Interviewer: The target is a bacterial cupin, with this sequence: MDRSLFPDLIQSLPEFDGPFDAYRLAAERCEVLFASYPAGTVIAAHTHPSRNAGVITAGELILTRGEQEERYGVGEWYQLEPEEQHAARFEVATSEIEFWFKV

The starting binder is a nanobody, numbered sequentially along its chain: EVQLVESGGGVVQPGGSLRLSCAASGFTYDFFSMYWYRQAAGIERELIASIFFYDITVYVDSVKGRFTISRDNSENTMYLQMNSLRAEDTGLYYCATYEDVNGKKGVVWGQGTLVTVSS

Structure prediction before any mutation:
Amino acid sequence: MDRSLFPDLIQSLPEFDGPFDAYRLAAERCEVLFASYPAGTVIAAHTHPSRNAGVITAGELILTRGEQEERYGVGEWYQLEPEEQHAARFEVATSEIEFWFKV
Amino acid sequence: EVQLVESGGGVVQPGGSLRLSCAASGFTYDFFSMYWYRQAAGIERELIASIFFYDITVYVDSVKGRFTISRDNSENTMYLQMNSLRAEDTGLYYCATYEDVNGKKGVVWGQGTLVTVSS
Repeated sequence: MDRSLFPDLIQSLPEFDGPFDAYRLAAERCEVLFASYPAGTVIAAHTHPSRNAGVITAGELILTRGEQEERYGVGEWYQLEPEEQHAARFEVATSEIEFWFKV
Repeated sequence: EVQLVESGGGVVQPGGSLRLSCAASGFTYDFFSMYWYRQAAGIERELIASIFFYDITVYVDSVKGRFTISRDNSENTMYLQMNSLRAEDTGLYYCATYEDVNGKKGVVWGQGTLVTVSS
């Protein structure tokens, strides 16, 4: 489990109770997830009402939305609009900081 | 220890509706997230709907607009309202939650409830 890519202070946060590994920070306007995805992770196409932003801290995100496949490397940001259909995959081990904004 | 019990499965015609329930007990955490999975014969379980922090709901494409996840935190019960059912929705439906036990994340499954959509 290579969640050690985040600093010790982040690793002291409560863990996210979902299907991927993440540390969780509740803020006034959003939930912040410090997430780690093993190589080979595939997230099927889905939608949600929250507006999301994220930044890649290690590895690469392959994001599919609409008819387009987009690749995000370290330091690159993405944003998802409410109910925007998207899928994700990770060909290499990837970590990112995800912002899930309150509706 | 968290325990989950699904109910509400049955046999319906295409276009019909069912409401599944998932009663949860034994949890001790401030945050309670719940997930619906389904499993058709010969394939792995697939996550189809989630409800988690701030009651954010997430749906895969195949069920969006037809299925609605909800919960009643006062009764520790999650629901899946399934409308406009199709033959391909046939399968065993599981509710699930994730908990951290001794530093190891684990999934807790219910026993499953069978949904059969046939003409």

Designer: All structures and binding outcomes here are predictions, with no measurements behind them.

Interviewer: What does I56S do in the binder's CDR2 loop?

Designer: Predicted affinity decreases sharply. In the parent, our best design so far, Ile56 rests against the target's Pro49 and Trp100. With serine, no reliable binding arrangement emerges, perhaps because the side chain is too short to cover that surface. Ile56 stays.

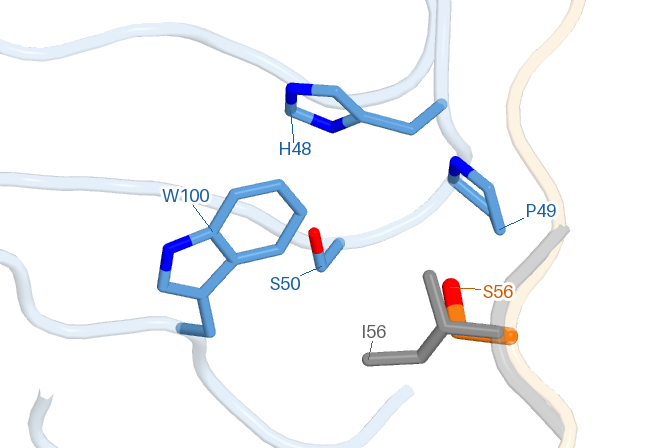
I56S is overlaid on the parent's pose near target His48, Pro49, Ser50 and Trp100, with the old side chain gray, the new one orange and target residues blue. Throughout, dashed lines are the polar contacts of just the one model drawn; the text goes by what most predictions agree on, which may be fewer bonds.

Interviewer: And F52M, in the same loop?

Designer: It is predicted to stabilize the complex. Phe52 contacts only the target's Trp100, whereas Met52 reaches both Trp100 and Phe16. The binder's Ile56 also picks up a contact with target Ser50. A flexible, unbranched hydrophobic chain may fit against those aromatic residues better than a rigid ring does. This design becomes the parent.

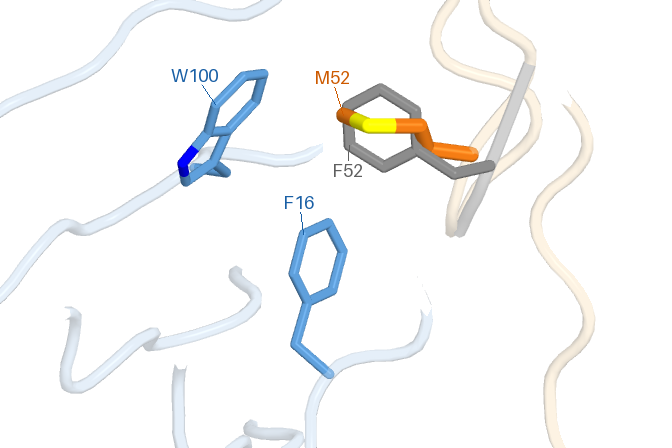
F52M is shown with target Phe16 and Trp100.

Interviewer: What about M52I together with G103A in CDR3?

Designer: The pair brings a large decrease in predicted affinity. The binder can no longer be placed with confidence. Isoleucine branches close to the backbone and may not follow methionine's path to target Phe16 and Trp100. However, the binder's Gly103, though it has no lasting target contact, could matter for loop shape, so either mutation may be responsible. Neither is kept.

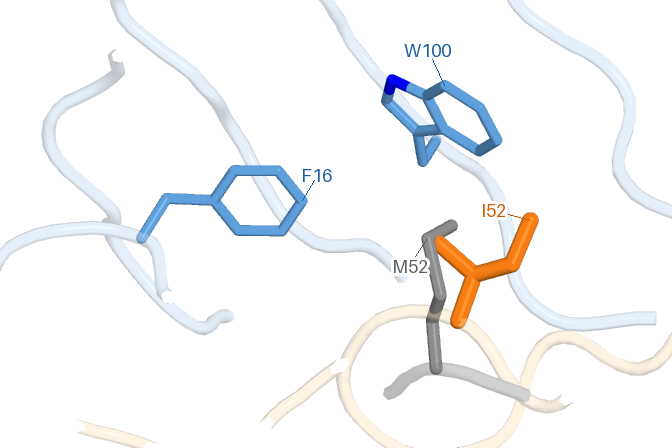
M52I is shown beside target Phe16 and Trp100.

Interviewer: How does Y35R in CDR1 fare?

Designer: It is predicted to destabilize the complex severely. The binder's Tyr35 hydrogen-bonds to the backbone of target Asp17 and lies against Gly18 and Pro19 in the same loop. The arginine design has no dependable pose. A flat ring probably suits this stretch of backbone and proline better than a long, charged chain. The parent keeps tyrosine.

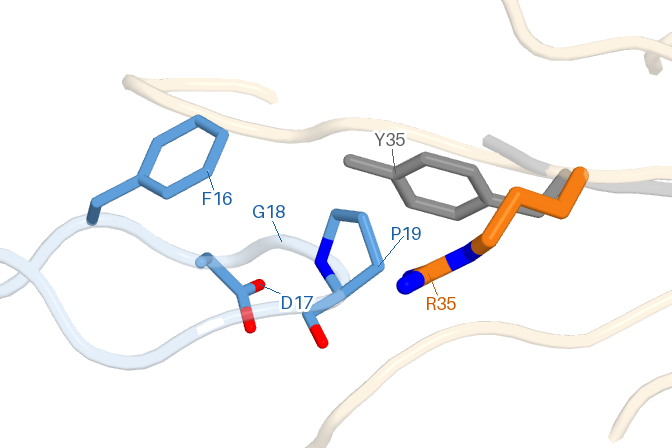
Y35R appears with target Phe16, Asp17, Gly18 and Pro19.

Interviewer: Suppose F31R in CDR1 is combined with F53Y in CDR2?

Designer: Predicted affinity decreases greatly. The binder's Phe31 has no persistent partner, but its Phe53 nestles among target Phe16, Glu31, Leu33 and Trp100. Burying a hydroxyl in that largely nonpolar site could be costly. With no trustworthy structure for the variant, and an arginine arriving at the same time, that remains a guess. Both mutations are dropped.

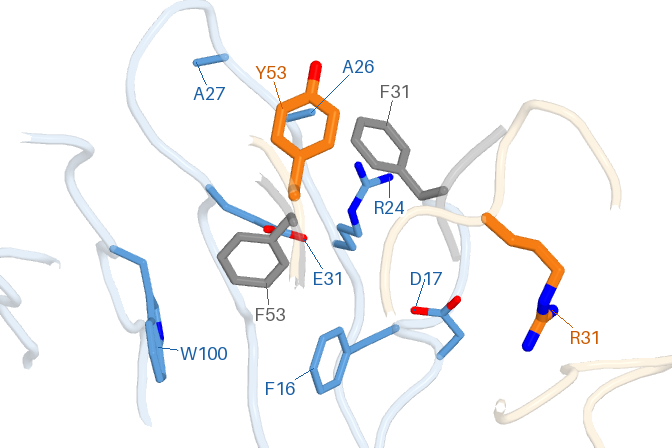
F53Y and F31R are shown with target Phe16, Asp17, Arg24, Ala26, Ala27, Glu31 and Trp100.

Interviewer: What happens with F32Y in CDR1 plus G103W in CDR3?

Designer: Together they are predicted to destabilize the complex strongly. The parent's contacts do not explain it: Phe32 only grazes target Asp17, and Gly103 holds no steady contact. The variant yields no convincing pose. Replacing glycine with something so bulky might distort CDR3, but that mutation is not tested alone. The parent stands.

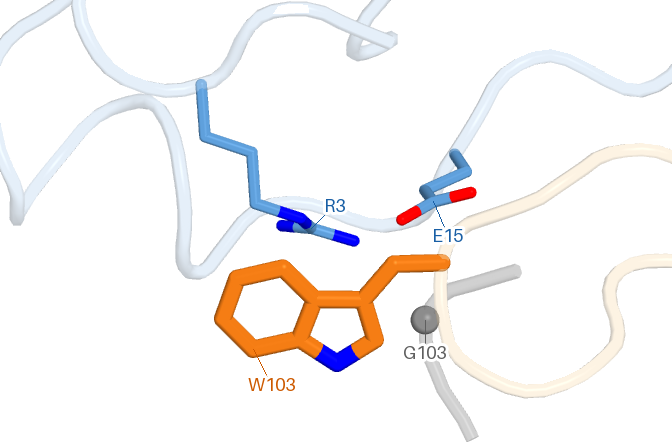
G103W is drawn with target Arg3 and Glu15.

Interviewer: And S33K, in CDR1?

Designer: Predicted affinity decreases steeply. The binder's Ser33 hydrogen-bonds to target Asp17 through both its backbone and its hydroxyl. Lysine might seem a natural partner for aspartate, yet its design cannot be docked reliably. The likely reason is that this close approach needs a small side chain, whatever the charge. Ser33 remains.

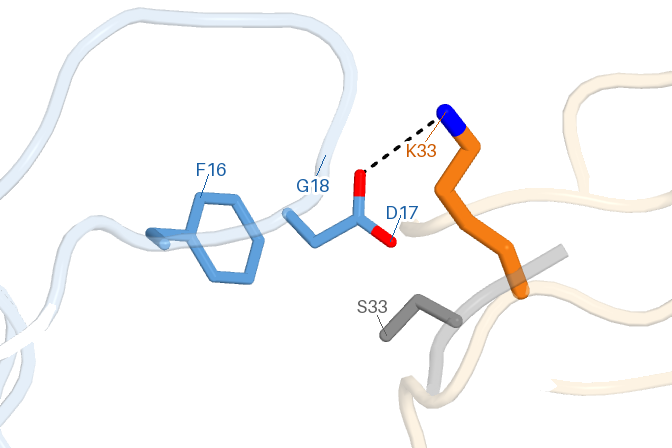
S33K is shown near target Phe16, Asp17 and Gly18.

Interviewer: What does Y98R do in CDR3?

Designer: Predicted affinity is about unchanged. Tyr98 lies along target Asp17, Gly18 and Pro19. Arg98 contacts the target's Asp17 and Phe20, hydrogen-bonds to its Gly18 backbone and forms a salt bridge with its Asp21. Elsewhere, binder Tyr35 gains a hydrogen bond to that same backbone, but binder Tyr54 and Lys105 lose theirs to the backbones of target Cys30 and Phe16, respectively. These and other shifts seem to cancel, and Tyr98 is retained.

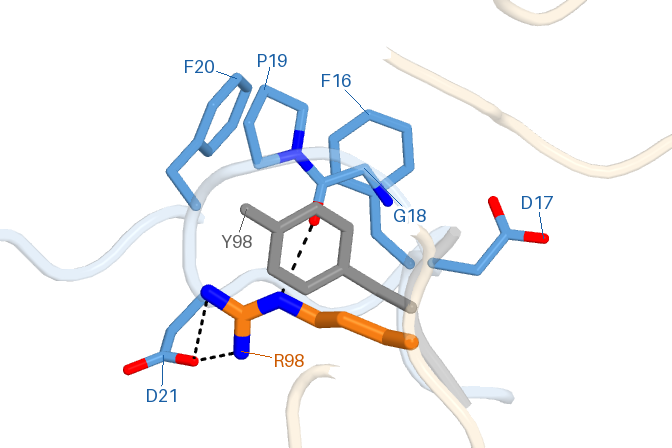
Y98R appears with target Phe16, Asp17, Gly18, Pro19, Phe20 and Asp21.

Interviewer: How about F32P in CDR1 with V58I in CDR2?

Designer: The predicted stability of the complex hardly moves. Pro32 skims target Asp17, much as phenylalanine does. Ile58 keeps valine's contacts with target His46 and His48 and extends to Trp100. The added contact brings no net benefit in this pairing, so the parent is unchanged.

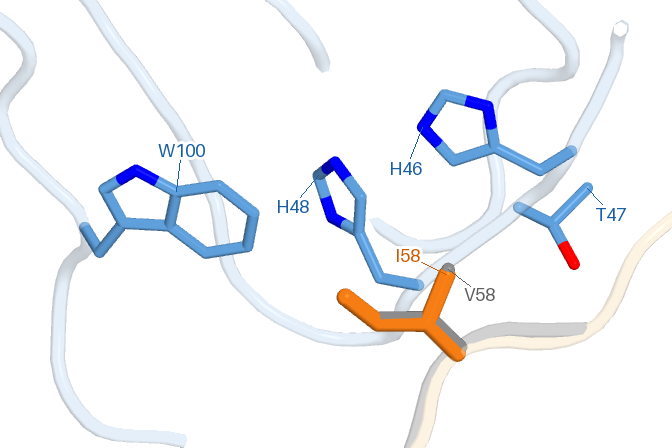
V58I is shown with target His46, Thr47, His48 and Trp100.

Interviewer: What is the effect of Y54N in CDR2?

Designer: It is predicted to destabilize the complex greatly. The parent's Tyr54 sits against target Cys30, Glu31 and Lys102, with hydrogen bonds to Glu31 and the Cys30 backbone. With asparagine, the binder's placement becomes uncertain. Asparagine can form hydrogen bonds too, but presumably lacks the reach and broad surface of the ring. Tyr54 stays.

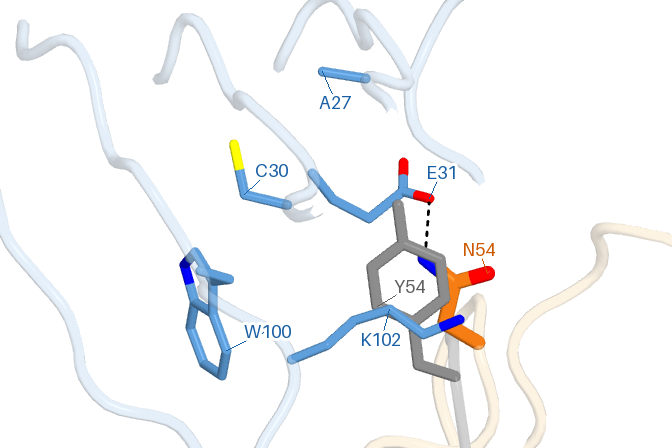
Y54N is drawn with target Ala27, Cys30, Glu31, Trp100 and Lys102.

Interviewer: And F32P paired with I56N?

Designer: Predicted affinity stays about level. Pro32 again just brushes target Asp17. Ile56 touches target Pro49, Ser50 and Trp100, while Asn56 keeps Pro49, gives up Trp100 and hydrogen-bonds to Ser50. Binder Phe53 also gains contact with target Arg24. The new bond may offset the lost packing, which suggests that a polar residue longer than serine can serve here, at least alongside Pro32. Neither mutation is adopted from this design.

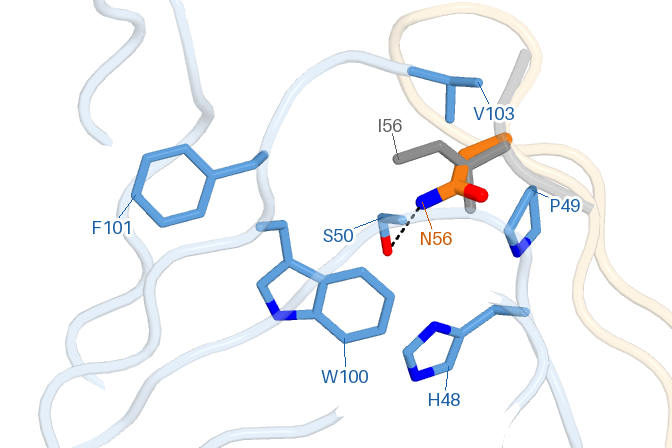
I56N is shown among target His48, Pro49, Ser50, Trp100, Phe101 and Val103.

Interviewer: Back in CDR1, what about Y35L?

Designer: There is a large decrease in predicted affinity. Leu35 still touches target Pro19, but loses tyrosine's contact with Gly18 and its hydrogen bond to the Asp17 backbone. Binder Tyr54 also loses its bond to target Cys30, and binder Ile56 its contact with target Ser50. New contacts from binder Leu47 and Phe53, to target Pro19 and Arg24 respectively, do not compensate. Hydrophobic bulk alone appears insufficient here, and tyrosine is kept.

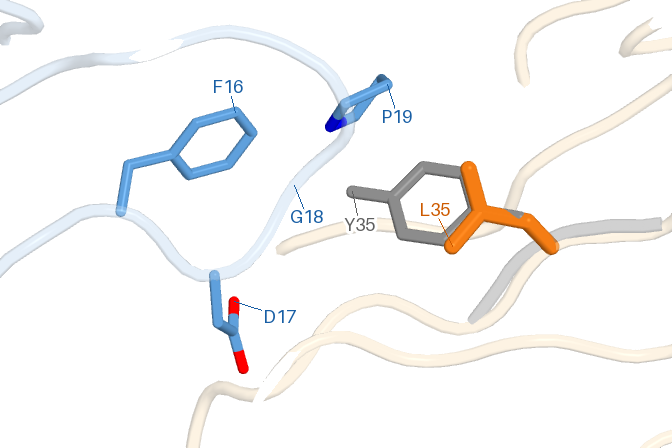
Y35L appears beside target Phe16, Asp17, Gly18 and Pro19.

Interviewer: What if Y35F comes with Y54N?

Designer: That combination is predicted to destabilize the complex severely. No credible pose remains. Phe35 lacks the hydroxyl that bonds to the target's Asp17 backbone, and Asn54 lacks the ring that meets target Cys30, Glu31 and Lys102. Since Y54N is already very damaging alone, we cannot tell what Y35F costs. The parent carries on.

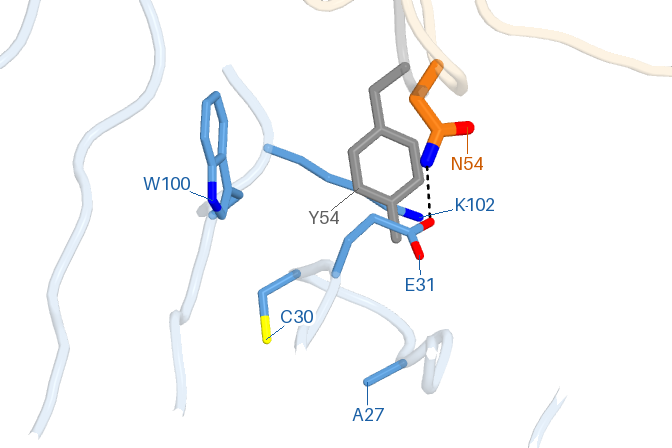
Y54N is shown near target Ala27, Cys30, Glu31, Trp100 and Lys102.

Interviewer: How does F32P do alongside E99Q in CDR3?

Designer: Predicted affinity increases. The contacts offer little explanation: binder residue 32 stays at the fringe of target Asp17, and neither Glu99 nor Gln99 engages the target steadily. The one gain is that binder Tyr35 now also leans on Asp17. Proline may stiffen CDR1, and removing a negative charge may help near an acidic target loop, but neither mutation is isolated. Both go into the new parent.

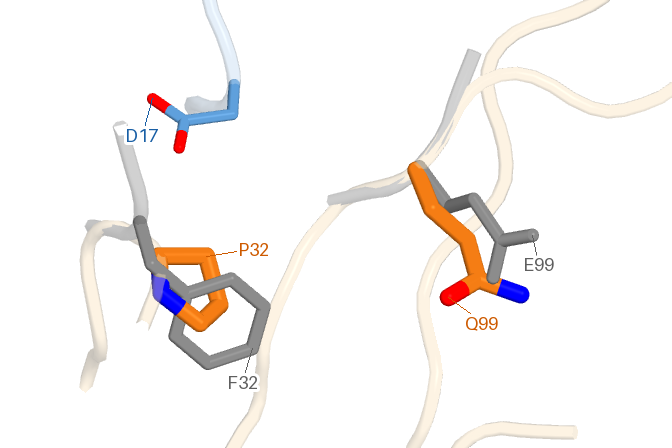
F32P and E99Q are drawn with target Asp17.

Interviewer: On that parent, what does V58I do alone?

Designer: Predicted affinity decreases. As before, Ile58 adds target Trp100 to valine's contacts with His46 and His48, but now binder Ile56 loses touch with target Ser50. The extra methyl group may nudge the neighbouring packing, a cost that could have been absent or masked in the earlier pairing with F32P. Val58 stays.

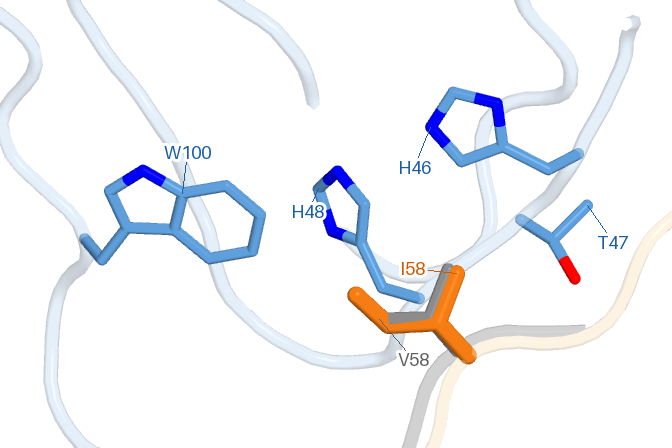
V58I appears beside target His46, Thr47, His48 and Trp100.

Interviewer: And V58I with the adjacent T57A?

Designer: This design is also predicted to destabilize the complex. Binder residue 57 makes only glancing contact with target Thr47, His48 and Pro49, as threonine or alanine. Ile58 reaches target Trp100 again and binder Phe53 gains target Arg24, but binder Tyr35 and Ile56 lose their packing against target Asp17 and Ser50, respectively. Trimming the neighbour does not rescue V58I, and neither mutation is kept.

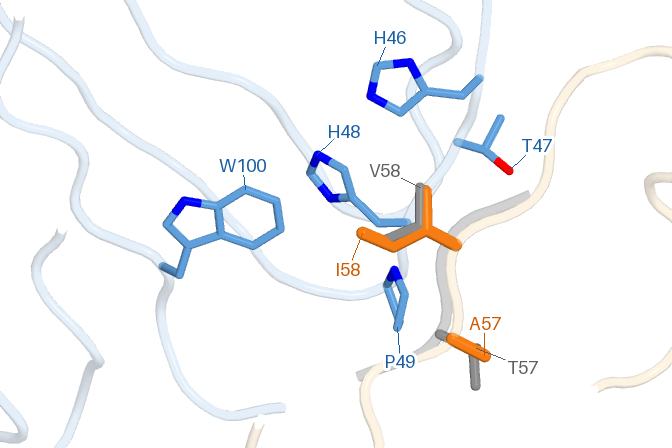
V58I and T57A are shown with target His46, Thr47, His48, Pro49 and Trp100.

Interviewer: What about F31N in CDR1 with D100R in CDR3?

Designer: They are predicted to stabilize the complex. The parent's Asp100 puts a negative charge close to target Glu15, and Arg100 replaces that pairing with a salt bridge. Binder residue 31 has no steady contact in either form, though nearby Tyr29 now touches and hydrogen-bonds to target Asp17. The charge reversal is a plausible cause, but F31N may contribute by adjusting CDR1. Both are carried forward.

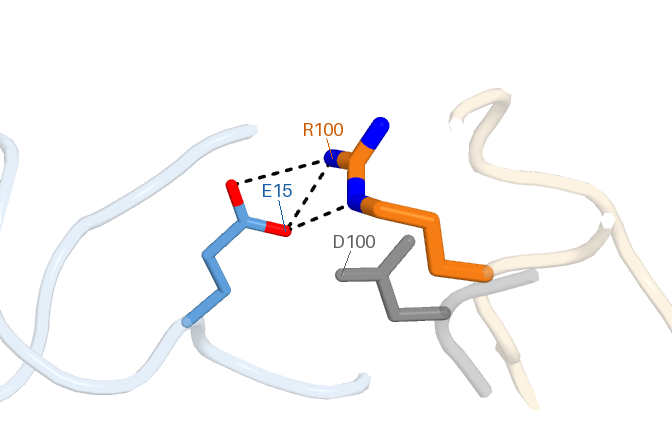
D100R is drawn with target Glu15.

Interviewer: Which design ranks highest overall?

Designer: That one, combining F31N, F32P, F52M, E99Q and D100R. Its predicted affinity is far above that of the starting binder, and its interface is modelled with confidence. Its sequence is: EVQLVESGGGVVQPGGSLRLSCAASGFTYDNPSMYWYRQAAGIERELIASIMFYDITVYVDSVKGRFTISRDNSENTMYLQMNSLRAEDTGLYYCATYQRVNGKKGVVWGQGTLVTVSS

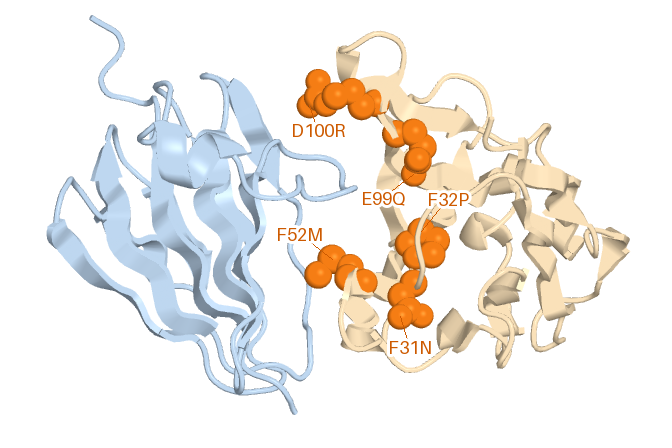
The whole final complex is shown with the target pale blue, the binder pale orange and the side chains that differ from the start as orange spheres.

Interviewer: So what does this target want from a binder?

Designer: Along the target's acidic loop, from Glu15 to Asp21, the predictions favor hydrogen bonding and well-placed positive charge. The binder supplies a small Ser33, tyrosines at 29, 35 and 98, and Arg100 and Lys105, which pair with target Glu15 and Asp21. Arginine is tolerated at 98, but positive charge does not suit every site: Lys33 and Arg35 are strongly disfavored, as is Leu35.

Around target Phe16 and Trp100, they favor the binder's flexible Met52 and aromatic Phe53, with Tyr54 reaching target Glu31. Binder position 56 seems to need moderate length, as in isoleucine or possibly asparagine, and valine is enough at 58. Binder Tyr59, Asp61 and Lys64 add polar contacts with target Ala45, Thr47, Glu83 and Gln85, though no mutation tests them.

The predictions argue against shrinking the binder's Tyr54 to asparagine or Ile56 to serine and, less certainly, against replacing Gly103 or introducing Ile52 or Tyr53. As Ile58 shows, an extra contact need not increase predicted affinity.